A minibinder against a bacterial DUF5615 domain-containing protein

The surface this binder covers is formed by two helices of the target, the loops that follow them and a neighboring strand. It mixes charged side chains with hydrophobic patches and exposed backbone. The target is a bacterial DUF5615 domain-containing protein, possibly just one domain of it, and the binder is a three-helix protein of 72 residues.

Target sequence: MKVLLDETIPEGLAERMSGFNVLVARRMGMVGKSQGAVLREVEDSAFDVVVTADRRMKFPGGNLYPRYGIVVLDILPATEEGYLEQMDRIRSAILGAKPGVVNTVRWPR

Starting binder: SLTKEEKLADMKDMLSFLKRMRAQLNLPEEDLAEIRENYGFPEDSTPEDLKEIKARIERFIAELEAEIAALQ

Co-folded model of the target and the binder:
């Protein structure tokens, strides 16, 4: 599975995601791009999943059949350490990702 | 960047996770609703979606076992 960690995700999380083909937006020159521009590049580059901490992220209105899923991390604390404590939930959400579906990982509930 | 030892440890951690997830996804359908919620699967996951997830898990297990063996 090809996974993009968007600019809201700490870069170090990628080092704990063995098994996935992970790319980091901060390392690909995507910082400062609009959400629409990022999601167009996601589609064009055939990513399966986008991972973000932006709870407002949605599929572009003009894309009726997205080929990727969105995983939103609503985890506290919103830090690399906080995410590492919940890696099983994050890994499961990525494995369960479905085209056109936004899946939000919440912790604590 | 990770050392070879740190990368190997992460591969083993992922493998352990995948094996635990595989075991949970083999449980009866009535138990899977709790698993979806606890592990952050979409609530509208169908039996076909779960079958695809199982196939992904088996592929990742095989790949990681091969990579770990090659590094040891």
């Amino acid at each position: 599975m090809k996974v993009l960690l968007d600019e809201t995700i700490p870069e170090g999380l990628a080092e704990r995601m063995s098994g996935f083909n992970v790319l980091v937006a901060r390392r690909m020159g995507m910082v400062g791009k609009s959400q629409g521009a990022v999601l167009r590049e996601v589609e064009d580059s055939a990513f399966d999943v986008v991972v973000t901490a932006d709870r407002r992220m949605k599929f572009p209105g003009g894309n009726l059949y997205p080929r990727y899923g969105i995983v939103v991390l609503d985890i506290l604390p919103a830090t690399e350490e906080g995410y590492l404590e919940q890696m099983d939930r994050i890994r499961s959400a990525i494995l369960g990702a479905k085209p056109g579906v936004v899946n939000t990982v919440r912790w604590p509930r | 960047s990770l050392t070879k030892e740190e990368k190997l440890a992460d591969m083993k951690d992922m493998l352990s996770f995948l094996k635990r997830m595989r075991a949970q996804l083999n449980l009866p359908e009535e138990d899977l609703a709790e698993i979806r919620e606890n592990y952050g699967f979409p609530e509208d996951s169908t039996p076909e979606d779960l079958k695809e997830i199982k196939a992904r898990i088996e592929r990742f297990i095989a790949e990681l076992e091969a990579e770990i063996a090659a590094l040891q």

All structures and changes in binding described here are computed, not measured. Each design edits the binder and is compared with the baseline, the best design so far.

The first design changes G to R at position 40, in a loop whose backbone hydrogen-bonds to target N103. It ranks about level with the baseline and is not kept. The arginine packs against target A93 and V105 and adds a backbone hydrogen bond to S92, so a side chain fits here, though these contacts bring no net gain.

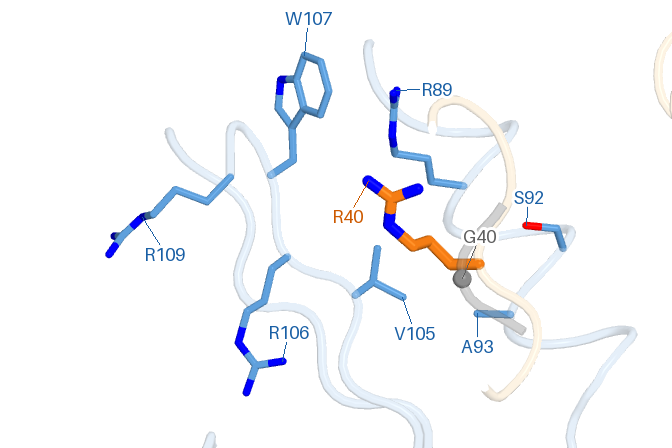
G to R at position 40 near target S92, A93 and V105, with the old residue gray, the new one orange and the target blue. Throughout, dashed lines are the polar contacts of just the one model drawn; the text goes by what most predictions agree on, which may be fewer bonds.

Two edits in the first helix follow: D to W at position 13 and M to Q at position 14. The aspartate forms a salt bridge with target R91, and the methionine packs against target F20 and R91. Predicted binding is weaker. W13 contacts target D88 instead, and Q14 keeps only R91. Losing either the charge pair or the hydrophobic contact could be responsible.

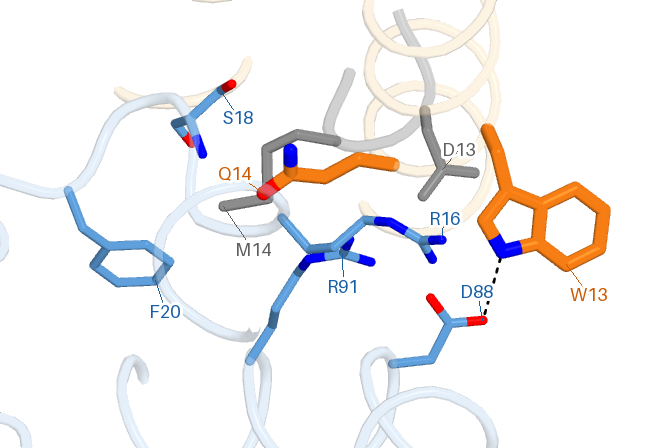
D to W at position 13 and M to Q at position 14, with target F20, D88 and R91.

At the binder's N-terminus, S to Y at position 1 replaces a residue with no steady hold on the target. The design ranks worse. Y1 makes a backbone hydrogen bond to target E15, and the contacts do not explain the decline.

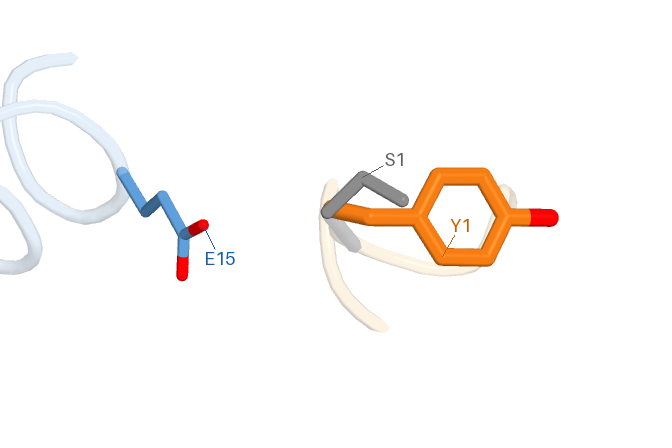
S to Y at position 1, beside target E15.

In the third helix, D to Y at position 49 replaces an aspartate that forms a salt bridge with target K98. Predicted binding weakens. The tyrosine packs on K98 and hydrogen-bonds to the backbone of target G96, but the charge pair is gone and binder P42 loses target V101 and N103. The ring may be disturbing the nearby binder loop.

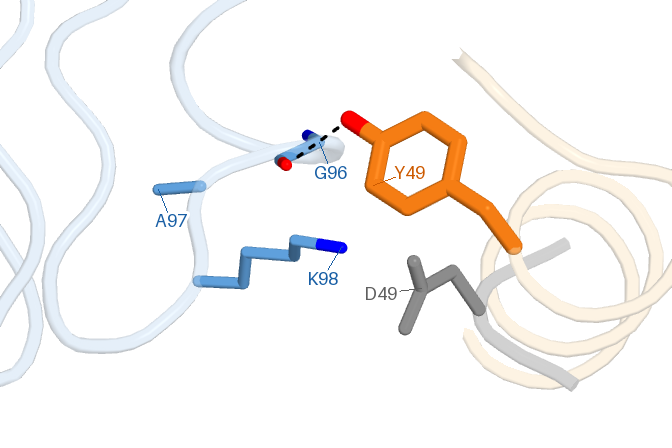
D to Y at position 49, with target G96, A97 and K98.

Next comes D to F at position 13, a lone edit to the aspartate paired with target R91. This ranks below the baseline. The phenylalanine lies against R91, which in this setting appears a poor exchange for an opposite charge.

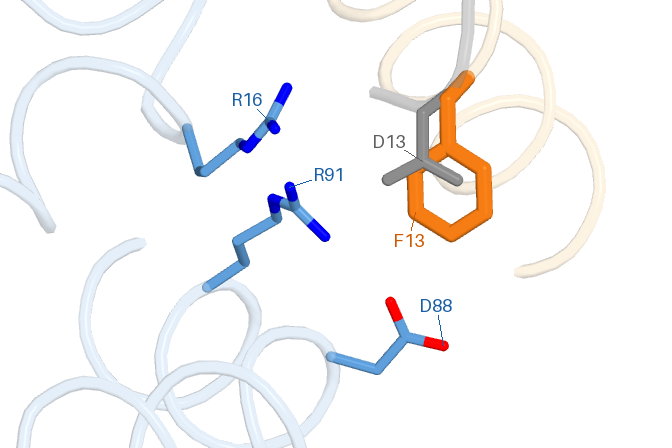
D to F at position 13, with target R16, D88 and R91.

Another design combines D to K at position 44 with F to Y at position 60. The loop aspartate only grazes target K98, while the phenylalanine, in the third helix, packs against target M1, F20 and L95. The ranking is essentially unchanged, and the baseline stays. K44 makes no steady contact. Y60 keeps F20 and L95 and hydrogen-bonds to the M1 backbone, suggesting that this patch accepts either ring.

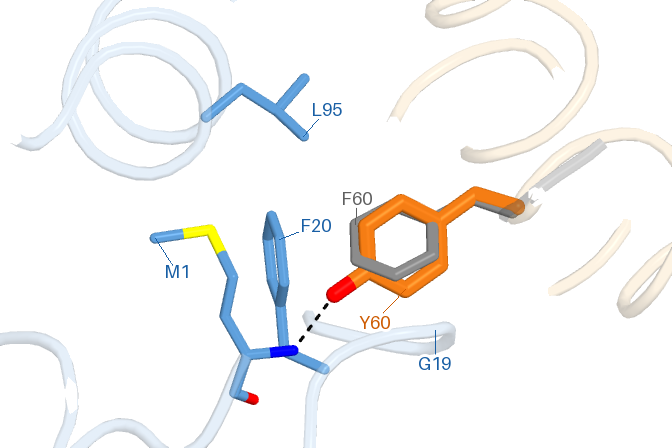
F to Y at position 60, with target M1, G19, F20 and L95.

D to S at position 13 and D to V at position 49 together replace the partners of target R91 and K98. Predicted binding is far weaker. Each new side chain is short and uncharged and hardly reaches the old partner. The lost salt bridges are the likely cause, although their shares cannot be separated.

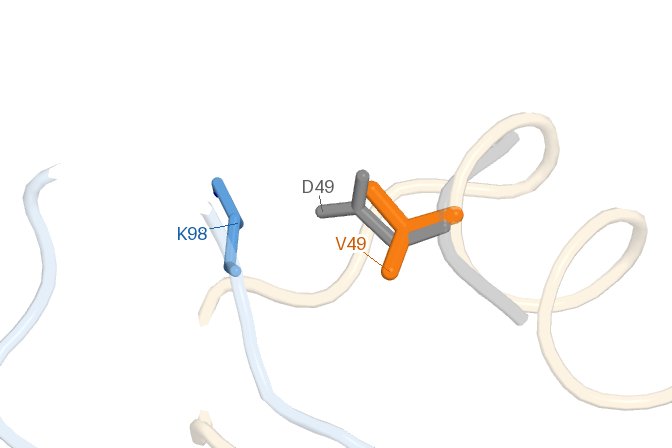
D to V at position 49, beside target K98.

K to H at position 7 alters a first-helix residue that just brushes target S18. It makes no appreciable difference to the ranking and is set aside. The histidine's contact is equally faint, as might be expected at the rim of an interface.

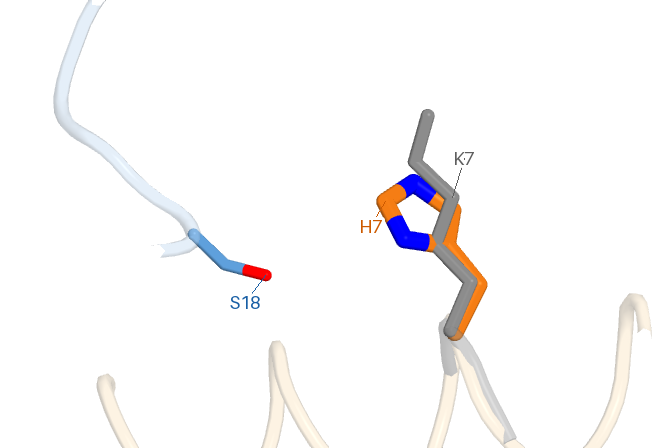
K to H at position 7, beside target S18.

L to Y at position 2 is paired with R to Q at position 56. The leucine rests on target E15, and the arginine, in the third helix, packs on target M1 and hydrogen-bonds to the backbone of L95 and A97. The pair ranks worse. Y2 gains a hydrogen bond to the E15 backbone, but Q56 makes only faint contacts. Glutamine may be too short to reach the backbone oxygens where the target helix ends.

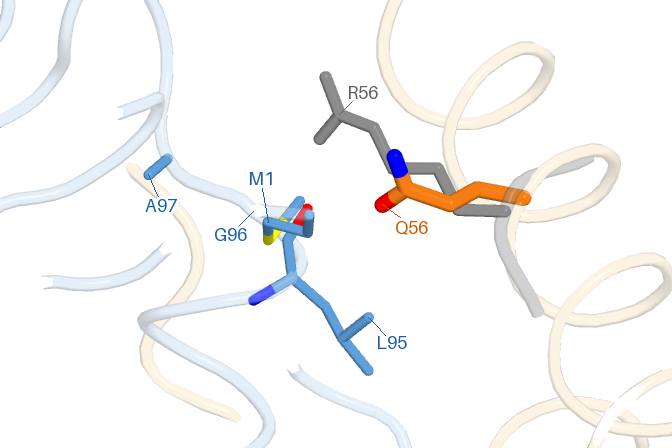
R to Q at position 56, with target M1, L95, G96 and A97.

M to F at position 14 edits the methionine lying against target F20 and R91. Predicted binding is stronger, and this design becomes the baseline. F14 packs on R91, binder M11 gains target S18, and binder L2 makes a backbone hydrogen bond to target E15. A rigid ring may suit the arginine's long, flat side chain better than methionine does. The gain comes despite losing the F20 contact, the salt bridge from binder D13 and the hydrogen bonding from binder D10 to S18.

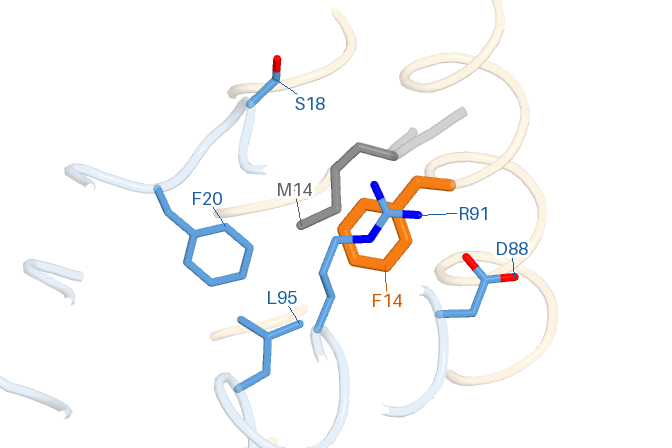
M to F at position 14, with target S18, F20, R91 and L95.

The next design makes R to L at position 20 and G to N at position 40. The first-helix arginine, originally paired with target D88, now has no steady contact, and the glycine's backbone still bonds to target N103. The design ranks better, so both edits join the baseline. L20 stays off the target, while N40 keeps the backbone bond and packs on target A93 and V105. Elsewhere, binder F14 reaches target F20, binder M21 meets target L95, and binder D44 forms a salt bridge with target K98. The interface may be seated more snugly, but neither edit can be credited alone, especially as arginine at position 40 made similar contacts without a gain.

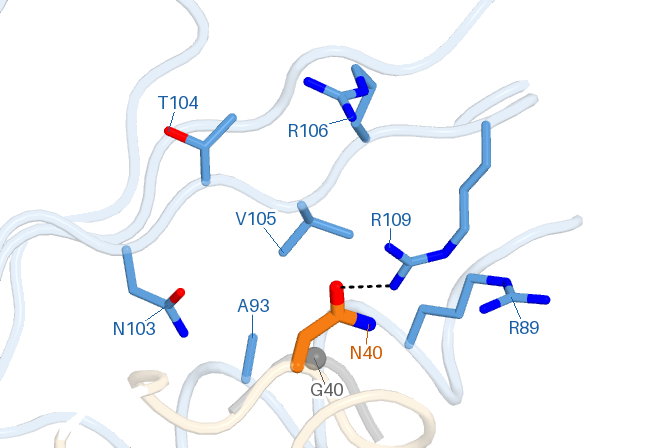
G to N at position 40, with target A93, N103 and V105.

E to R at position 37 accompanies I to M at position 53. The glutamate, in the second helix, skims target R109, and the isoleucine, in the third, covers target G96. Predicted binding weakens. The new residues make much the same contacts, leaving the cause unclear, though a positive charge near R109 could be unfavorable.

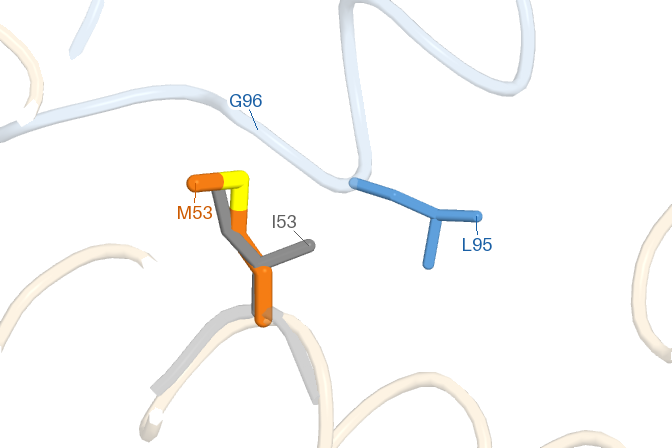
I to M at position 53, with target L95 and G96.

M to F at position 11 replaces a first-helix residue resting on target S18. The result ranks worse. F11 still touches S18, but binder L64 no longer does, and binder L2 loses its hydrogen bond to target E15. The ring may crowd this edge.

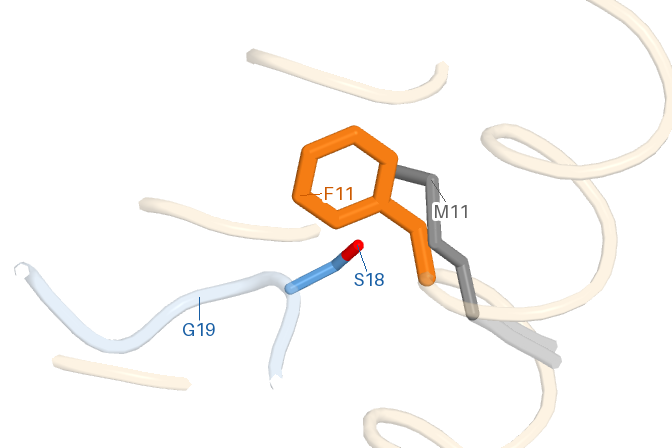
M to F at position 11, with target S18 and G19.

In the second helix, Y to E at position 39 replaces a tyrosine that packs on target S92 and bonds to it through the backbone. Predicted binding falls sharply. The glutamate scarcely meets S92, binder M21 loses that residue too, and binder N40 leaves target A93. The ring probably provides cover and support that a smaller, charged side chain cannot.

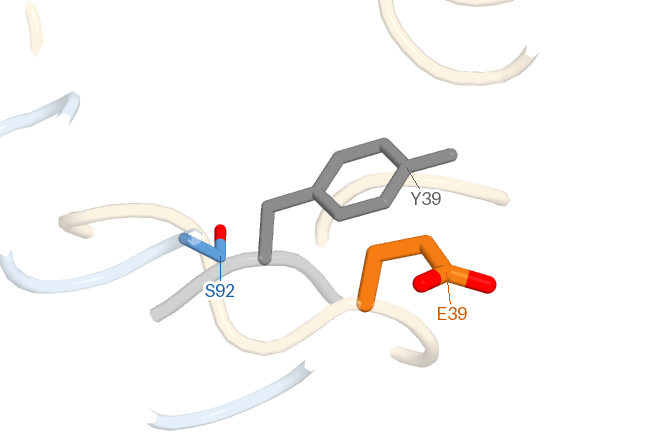
Y to E at position 39, beside target S92.

P to D at position 42 comes with R to K at position 56. The loop proline packs on target V101 and N103, and the arginine contacts target M1 and the backbone of L95 and A97. This design ranks far worse. D42 keeps only V101, and K56 bonds to L95 but not A97. Lysine lacks arginine's broad hydrogen-bonding group, and removing proline may loosen the loop, so either edit could matter.

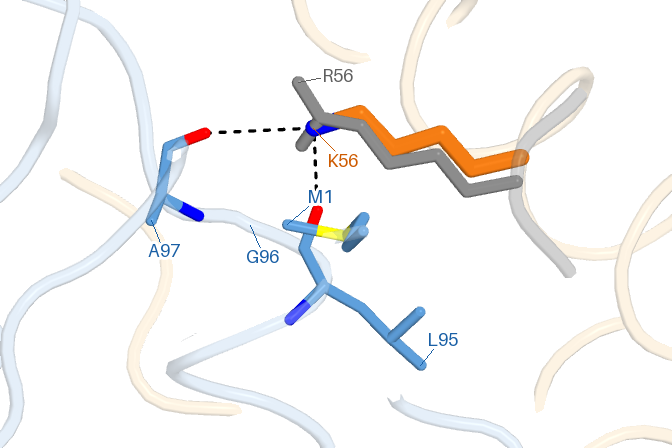
R to K at position 56, with target M1, L95, G96 and A97.

F to R at position 41 and L to F at position 64 alter a loop residue lying on target G96 and a third-helix residue touching target S18. Predicted binding is much weaker. F64 reaches S18 and G19, but R41 largely leaves G96, and binder N40 loses target A93 and N103. Since glycine leaves a flat surface that a ring can cover, position 41 is the likelier cause.

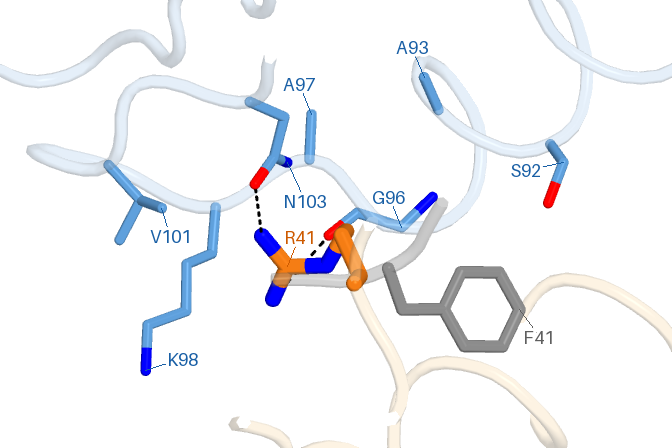
F to R at position 41, with target A93, G96 and N103.

F to L at position 17 replaces a first-helix ring packed against target D88 and S92. The ranking holds about steady, and the edit is not adopted. Leucine packs on D88 and R91, so hydrophobic bulk seems sufficient here.

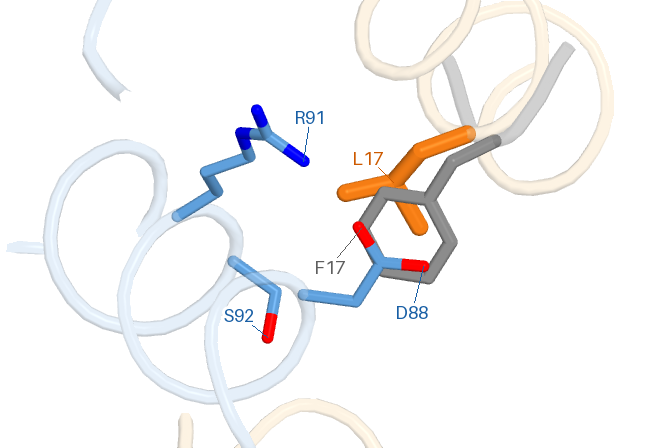
F to L at position 17, with target D88, R91 and S92.

E to G at position 37 is combined with F to T at position 41, editing the residues that skim target R109 and cover target G96. The design ranks far below the baseline. G37 has no steady contact, and T41 only grazes target N103, leaving G96 behind. This again points to the ring at position 41, although glycine may also destabilize the second helix.

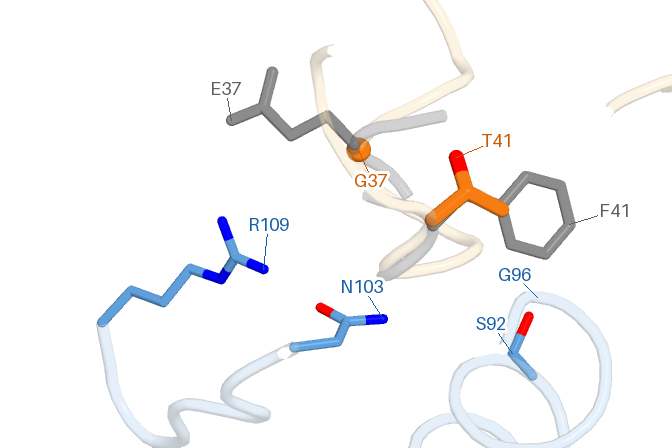
E to G at position 37 and F to T at position 41, with target G96, N103 and R109.

The best design carries M to F at position 14, R to L at position 20 and G to N at position 40. It ranks far better than the start, and its interface is predicted with confidence.

Final binder: SLTKEEKLADMKDFLSFLKLMRAQLNLPEEDLAEIRENYNFPEDSTPEDLKEIKARIERFIAELEAEIAALQ

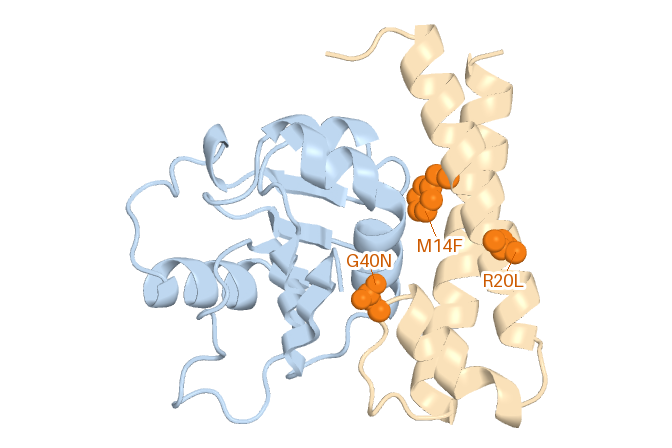
The final complex, with the target pale blue, the binder pale orange and the changed side chains as orange spheres.

The predictions favor a binder that covers the target's helix from R91 to G96 with hydrophobic side chains: phenylalanine at position 14, phenylalanine or leucine at 17, tyrosine at 39 and, probably, phenylalanine at 41. Position 60 appears to accept phenylalanine or tyrosine against target F20 and L95. In the binder's loop, N40 and P42 meet the target's strand, and N40 is supported only together with L20.

Around this core, the predictions favor arginine at position 56 for the target's backbone, though it was only changed in paired edits, and aspartate at 49 for target K98. Aspartate at 13 is also worth keeping, even though its salt bridge does not persist. The changes to avoid are small or charged replacements for the rings at 39 and 41, and new rings at 1, 11, 13 or 49.